# Side-chain swaps in a minibinder against an Ignavibacteriales acyl-CoA thioesterase

The surface covered by the binder centered on an exposed β-strand edge of the target, an acyl-CoA thioesterase from Ignavibacteriales, and extended over neighboring helices and a loop. All structures and binding effects described here were computed, and none was measured in an experiment.

Target sequence: MTPDPSTELFELPIKIKPEDIDRLNHVNNTVYVRWVQDAAVAHWYHAATKEEAEKYLWVVIRHEIDYKYPAKSGDDIIAKTRVGTSTALAFERLTDIYRSSDNKLLASARTLWCPVDPKSLRPVRVTDETRKRFSVMKSEK

Starting binder, 65 residues: SKIYTLDFNAKTDEEVKKFAEEALKVFKEKNPDATDEEYKEFYDNMLELLRSFKKEGIPAFFIFP

Here is the predicted structure of the unmutated complex.
Amino acid sequence: MTPDPSTELFELPIKIKPEDIDRLNHVNNTVYVRWVQDAAVAHWYHAATKEEAEKYLWVVIRHEIDYKYPAKSGDDIIAKTRVGTSTALAFERLTDIYRSSDNKLLASARTLWCPVDPKSLRPVRVTDETRKRFSVMKSEK
Amino acid sequence: SKIYTLDFNAKTDEEVKKFAEEALKVFKEKNPDATDEEYKEFYDNMLELLRSFKKEGIPAFFIFP
Repeated sequence: MTPDPSTELFELPIKIKPEDIDRLNHVNNTVYVRWVQDAAVAHWYHAATKEEAEKYLWVVIRHEIDYKYPAKSGDDIIAKTRVGTSTALAFERLTDIYRSSDNKLLASARTLWCPVDPKSLRPVRVTDETRKRFSVMKSEK
Repeated sequence: SKIYTLDFNAKTDEEVKKFAEEALKVFKEKNPDATDEEYKEFYDNMLELLRSFKKEGIPAFFIFP
């Protein structure tokens, strides 16, 4: 999420680490989950105000990932993430993982995040301002 | 201002307690003036939350402010 509603896509370049690679020179599928989470973390701290960044503990409650093509050692990777719609306590995020050299789509993910009060550890409703900045509003909303 | 994240996929109660202890360390660092009662309350709440994820078989990822 960006502060400008007309720009809805956040990009994170990713370096493949040696430990991400199995002995067949392929990135382990569980690594894609980490990349999806890294992109969300980076976007949140890039776009949140200082006050917002201190108010909420965020917890992933669901990942849905389609693996389309394997990443290999030496590939340059870019994650592109955007917010989706929200309910009271579930915030949708959509993340696509690309090989940047040719823009090949490697994986596509949908993630649900729940905001939690960092002291009581109970789910909490975010402010209307935060919801507007970090979710896509439905028509006539 | 350090970002703290926690990948949770515990299989045993001992692993749950280890994760809760790590989370409490972060809470103490960010809330050094909190009372011992507040630290205990945070730890107990974190244990309850993590045990619910373990019981459901749900791995989780946490971003701590």

In the starting model, the binder's second strand paired with the target's edge, binder F61 and I63 forming backbone hydrogen bonds with target V60 and W58, respectively. Binder F62 and F64 covered target L57, and the terminal P65 lay at the end of this stretch. The binder's second helix reached target V59, S120 and L121. Each trial was made from, and compared with, the best design up to that point, called the current lead.

## Trial 1: I3Y, F27W and N45F

Together, I3Y, F27W and N45F were strongly disfavored by the calculation. Binder I3 had rested against target Y45, F27 had grazed target K119, and N45 had hydrogen-bonded to the backbone of target S120 while touching L121. The variant could not be placed reliably. Added bulk may have crowded the interface, but no single swap could be blamed.

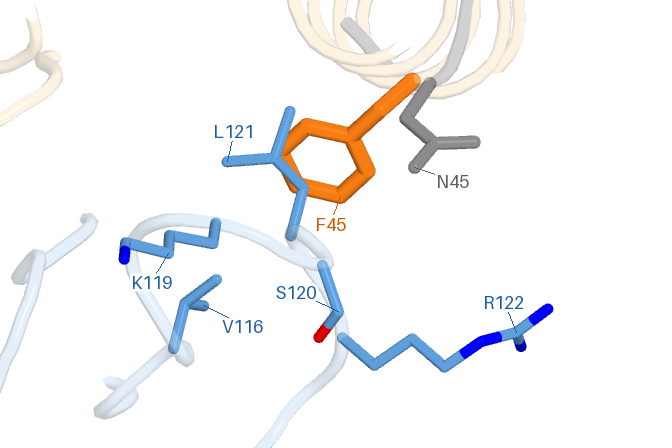
N45F is overlaid on the earlier pose near target K119, S120 and L121, with the old side chain gray, the new one orange and target residues blue. Dashes in these pictures mark polar contacts in a single prediction; a bond that most other predictions lack is treated as absent in the text.

## Trial 2: F53M

F53M was predicted to weaken binding. In the binder's second helix, phenylalanine had leaned on target V59, whereas methionine only brushed V59 and V60. The flexible, unbranched chain may have fitted its surroundings less well, although the thinner contact was not necessarily the cause.

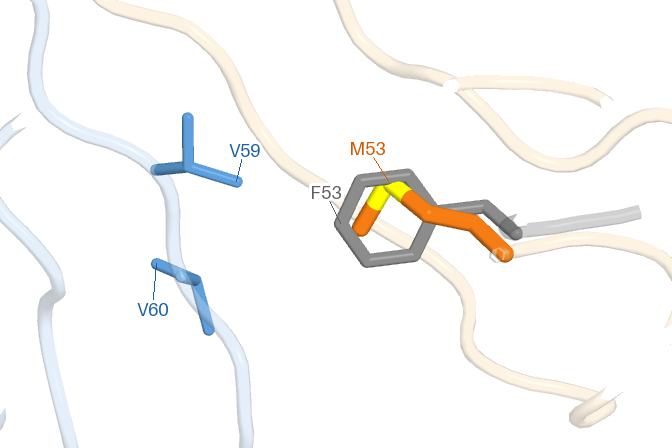
F53M is shown beside target V59 and V60.

## Trial 3: N45Y

On its own, N45Y was predicted to destabilize the complex severely. Binder N45 had met target L121 and hydrogen-bonded to the S120 backbone, and the variant had no dependable binding geometry. A large aromatic ring probably could not take the place of a compact amide so close to the target loop.

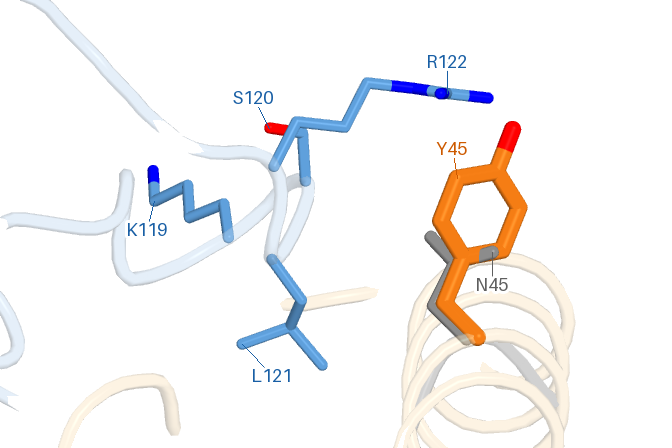
N45Y is superimposed on the earlier pose beside target S120, L121 and R122.

## Trial 4: I3D, F42L and N45L

The calculation heavily disfavored I3D, F42L and N45L as a set. Binder I3 had touched target Y45, and F42 and N45 had both met target L121; the new contacts were undefined. Placing a charge beside an aromatic ring, shrinking a hydrophobic side chain and removing the amide bonded to target S120 were all plausible, but inseparable, costs.

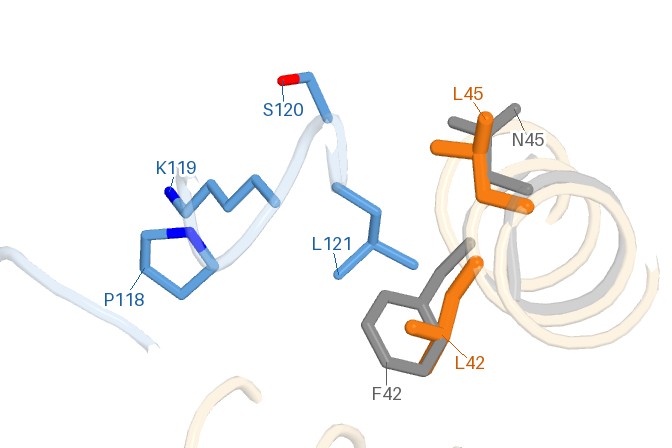
N45L and F42L are overlaid on the earlier pose near target P118, K119, S120 and L121.

## Trial 5: P65Y

P65Y was predicted to be very harmful. The binder's terminal proline had nestled among target E54, Y56, L57 and P118, and with tyrosine the binder's position became uncertain. The site seemed to suit a small, rigid ring better than a projecting aromatic one.

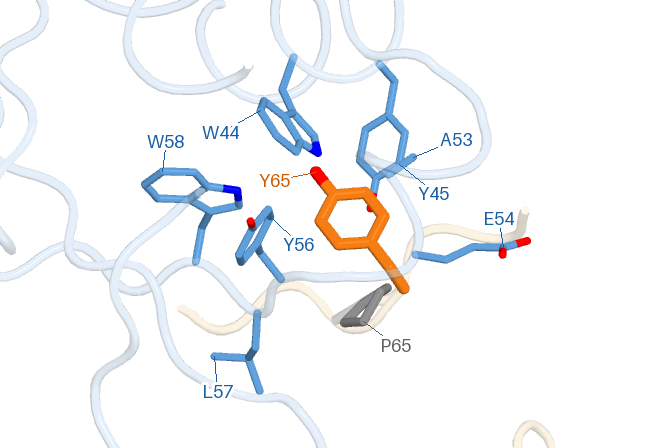
P65Y is laid onto the earlier pose among target E54, Y56, L57 and W58.

## Trial 6: P65D

P65D was predicted to weaken binding greatly. No reliable arrangement replaced the proline's contacts with target E54, Y56, L57 and P118. Repulsion from E54 may have contributed, but the similar result with tyrosine pointed toward the loss of proline's shape. The starting design remained the current lead.

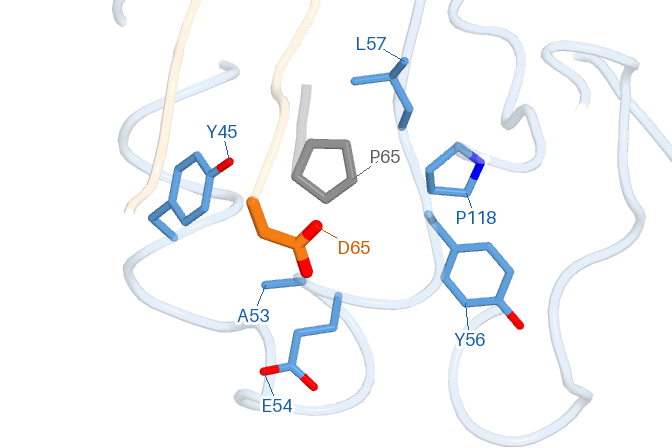
P65D is shown with target E54, Y56, L57 and P118.

## Trial 7: F42W

F42W was predicted to strengthen binding. From the binder's second helix, phenylalanine had contacted target L121. Tryptophan kept that contact, extended along target K119 and hydrogen-bonded to the backbone of P118. Indole offers both a broader face and an NH donor, which probably suited a loop presenting nonpolar surface beside a backbone carbonyl. Elsewhere, binder D7 gained a hydrogen bond to target Q37. This variant became the current lead.

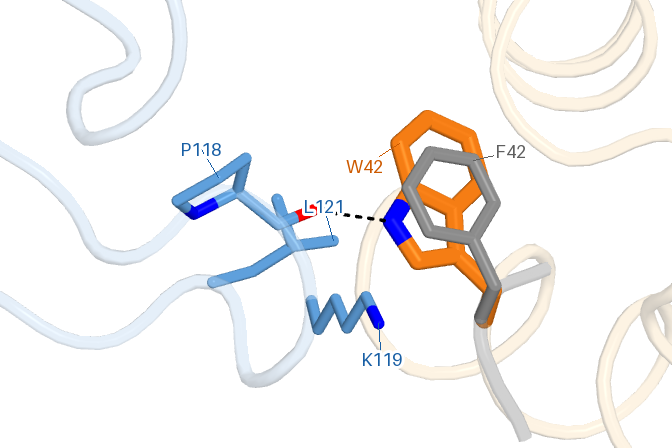
F42W appears beside target P118, K119 and L121.

## Trial 8: W42F, F61R and P65N

Combining W42F, F61R and P65N was predicted to destabilize the complex sharply. The reversion removed the indole bonded to target P118, and asparagine replaced the terminal proline. Arginine brought a long, charged chain where binder F61 had met target Q37, V41, V60 and W113. Without a trustworthy model of the variant, and with the other swaps present, arginine's own effect remained unknown.

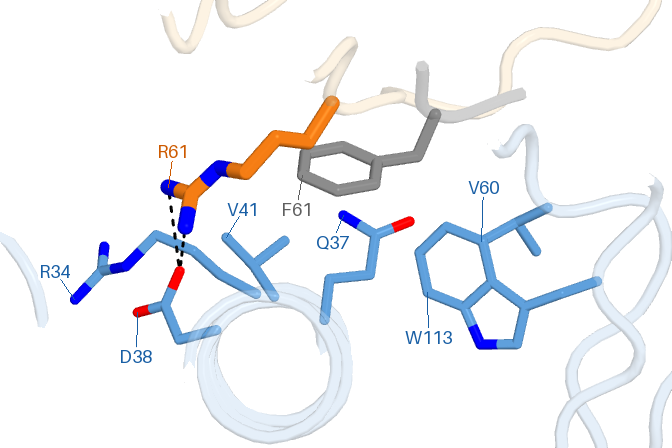
F61R is shown among target Q37, D38, V41, V60 and W113.

## Trial 9: T5M, E48K and F61T

The set T5M, E48K and F61T was favored by the calculation. Binder T61 gave up the ring's contacts with target V41 and W113, but stayed against Q37 and V60, kept the backbone pairing and added a hydrogen bond to Q37. Threonine is comfortable in strands, and its hydroxyl plausibly suited the neighboring glutamine. In the binder's first strand, M5 touched target V41 as T5 had, while position 48 made no lasting target contact in either form.

Binder I58 also gained contact with target I61. In exchange, binder D7 lost its hydrogen bond to target Q37, and target Y45 lost its contact with binder I63 and its hydrogen bond with the F64 backbone. No swap could be credited alone, and all three entered the current lead.

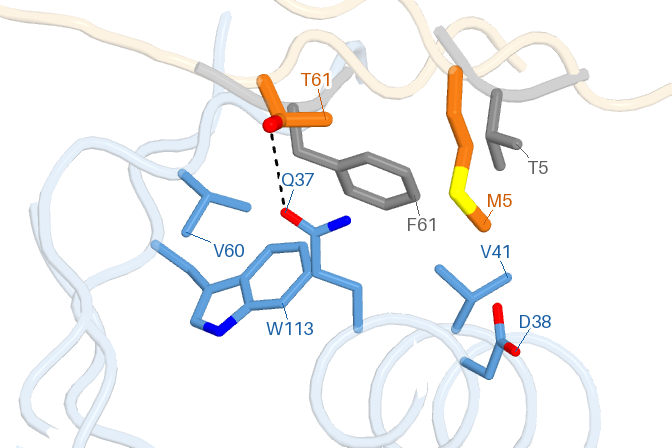
F61T and T5M are shown with target Q37, V41, V60 and W113.

## Trial 10: I3K, F62M and F64Y

Jointly, I3K, F62M and F64Y were predicted to be highly harmful. Binder I3 had adjoined target Y45, F62 had covered target L57 and V59, and F64 had also met L57. The variant's placement was unresolved. Each swap made a hydrophobic contact more polar or more flexible, so any could have contributed.

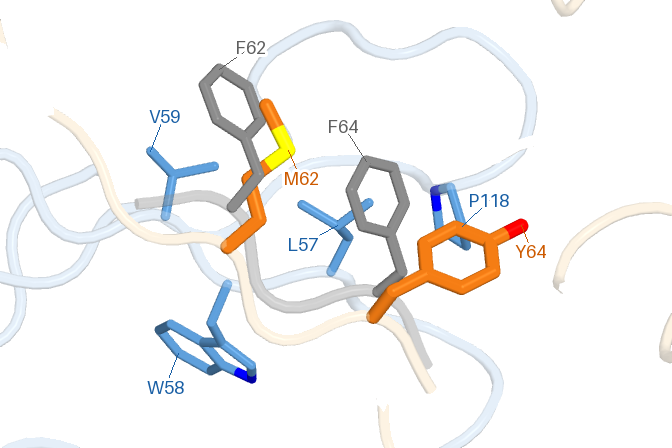
F62M and F64Y appear with target L57, W58, V59 and P118.

## Trial 11: W42V, M46Y and P65V

The calculation strongly disfavored W42V, M46Y and P65V together, and yielded no credible bound arrangement. Valine at binder position 42 lacked the reach and donor that had engaged target P118 and K119. Tyrosine added bulk where binder M46 had touched target L121, and the proline beside target Y56 and L57 was gone. Their separate effects could not be distinguished.

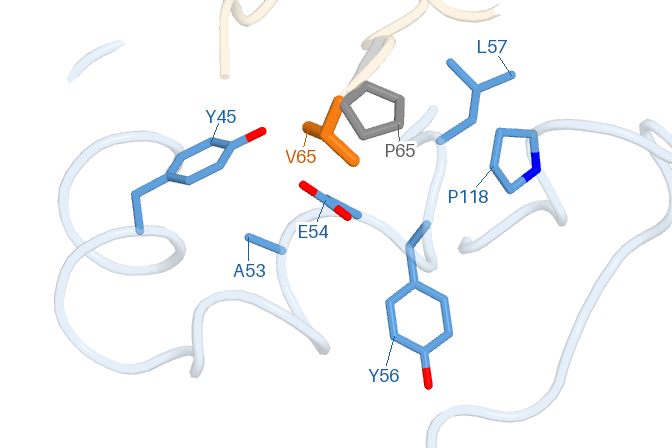
P65V is superimposed on the earlier pose near target E54, Y56, L57 and P118.

## Trial 12: S52G

S52G was predicted to be harmless, leaving binding essentially unchanged. Neither serine nor glycine at this position in the binder's second helix made persistent contact with the target, which was consistent with a neutral result. The swap was not carried forward.

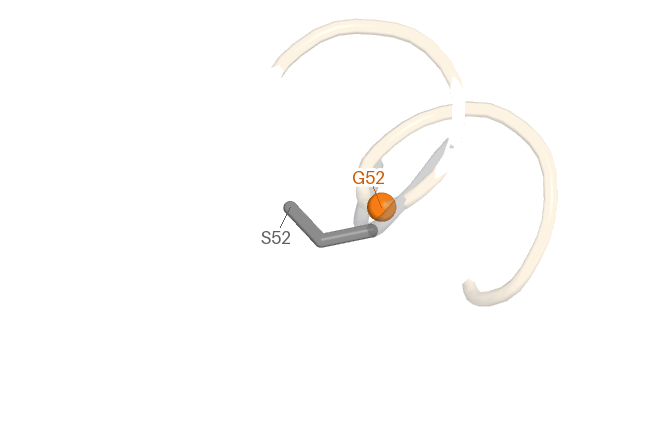
S52G is shown with no target residue near enough to be drawn.

## Trial 13: N45G, F53I and I58F

N45G, F53I and I58F in combination were predicted to weaken binding. Binder F53 had lain against target V59 and I61, but isoleucine merely skimmed V59. In a binder loop, phenylalanine at position 58 made less contact with target I61 than isoleucine had, despite its size. Binder N45 by then only grazed target S120 and L121, and glycine retained a faint touch on L121. Looser packing or a helix made less stable by glycine could have been responsible.

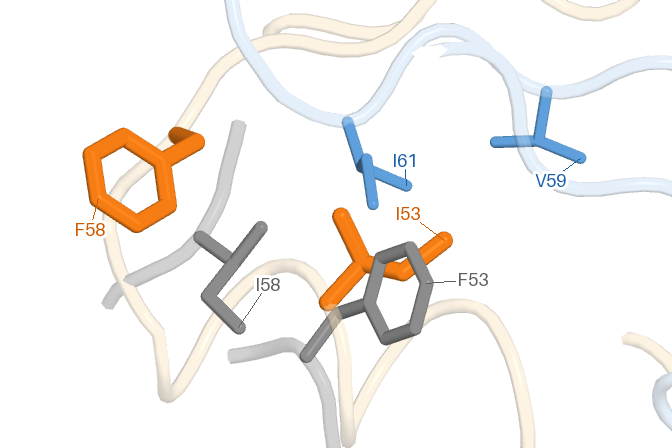
F53I and I58F are shown beside target V59 and I61.

## Trial 14: F27D

F27D was predicted to destabilize the complex. From the binder's first helix, phenylalanine had rested on target K119, whereas aspartate scarcely reached P118. Renewed contact between binder N45 and target L121 did not compensate. No salt bridge appeared, suggesting that the lysine served here mainly as a hydrocarbon surface.

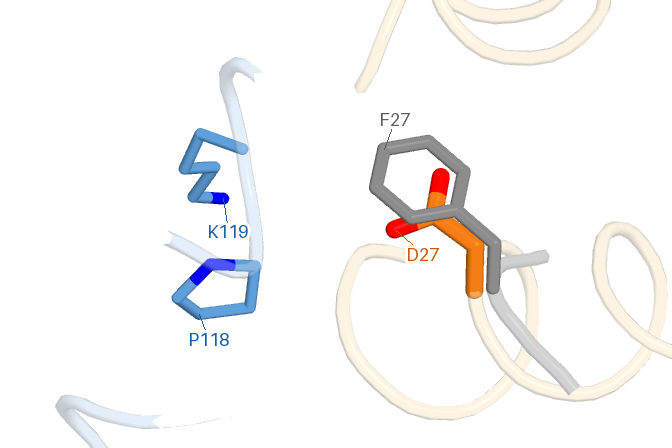
F27D appears near target P118 and K119.

## Trial 15: F62Y

F62Y was predicted to weaken binding substantially. Phenylalanine had covered target L57 and V59, but tyrosine instead met Q37 and W113 and paired with the V60 backbone. Binder I63 lost its backbone bond to target W58, T61 lost its packing against target Q37, and F64 moved from target L57 to Y45, although binder N45 gained contact with target L121. The pattern suggested that the strand had slipped out of register, perhaps because the nonpolar patch could not accommodate a hydroxyl.

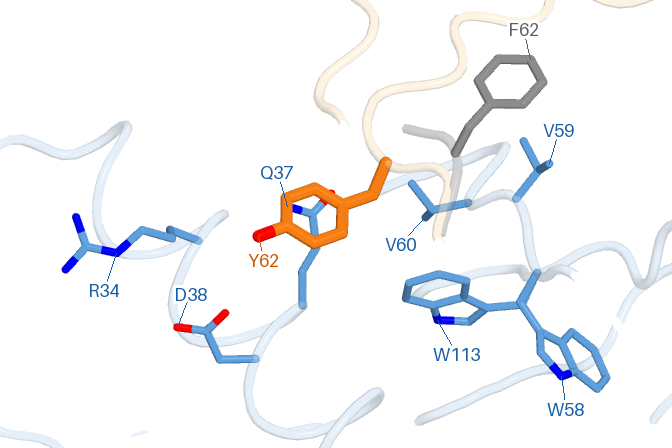
F62Y is shown with target Q37, V59, V60 and W113.

## Trial 16: N9D, K25A and F53L

Together, N9D, K25A and F53L were predicted to be helpful. Binder positions 9, in a loop, and 25, in the first helix, had no sustained target contact before or after, and leucine gave up the contacts of F53 with target V59 and I61. The contacts therefore did not explain the gain. All three swaps were kept.

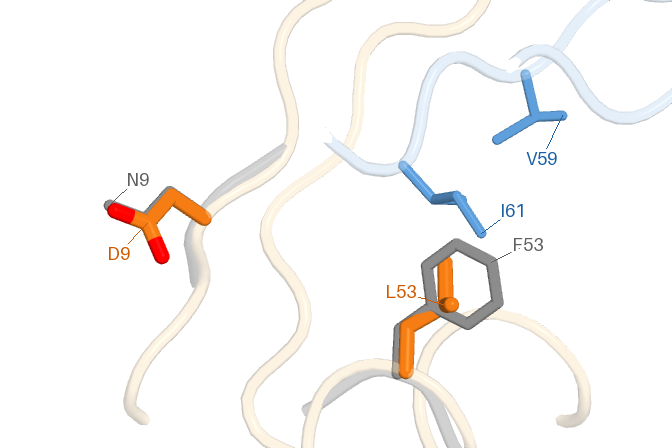
F53L and N9D are shown with target V59 and I61.

## The design carrying T5M, N9D, K25A, F42W, E48K, F53L and F61T

The design from trial 16 was the best overall. The calculation favored it strongly over the start, and its interface was modelled with confidence.

Final binder: SKIYMLDFDAKTDEEVKKFAEEALAVFKEKNPDATDEEYKEWYDNMLKLLRSLKKEGIPATFIFP

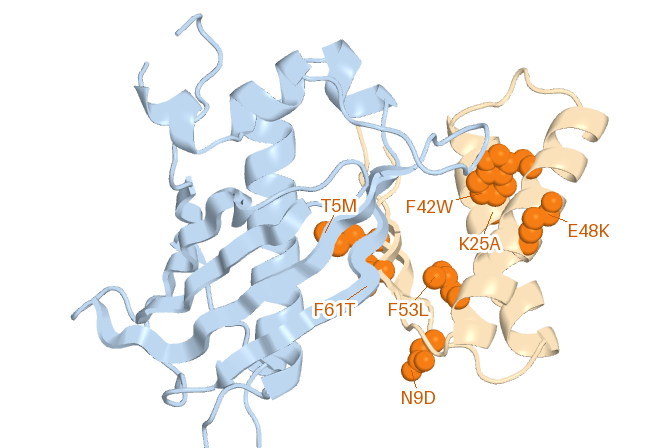
The whole final complex is shown with the target pale blue, the binder pale orange and the side chains that differ from the start as orange spheres.

The predictions favored a binder strand held in register with target W58 and V60. On one face, binder T61 offered a small polar partner to target Q37, though it was never tested alone, and aliphatic I63 met target V41, W58 and W113. On the other, nonpolar rings at binder F62 and F64 covered the patch formed by target L57 and V59. A compact proline at binder position 65 completed this segment.

At the target loop from P118 to L121, the predictions favored tryptophan at binder position 42, combining packing with a backbone hydrogen bond, and phenylalanine over aspartate at position 27. Hydrophobic binder residues also remained at the margins: M46 against target L121, I3 against target V41 and Y45, and I58 against target I61.

The binder changes to avoid, according to the calculation, were a hydroxyl on the ring at position 62, an aromatic side chain at 45, replacement of the terminal proline and, less severely, aspartate at 27 or methionine at 53.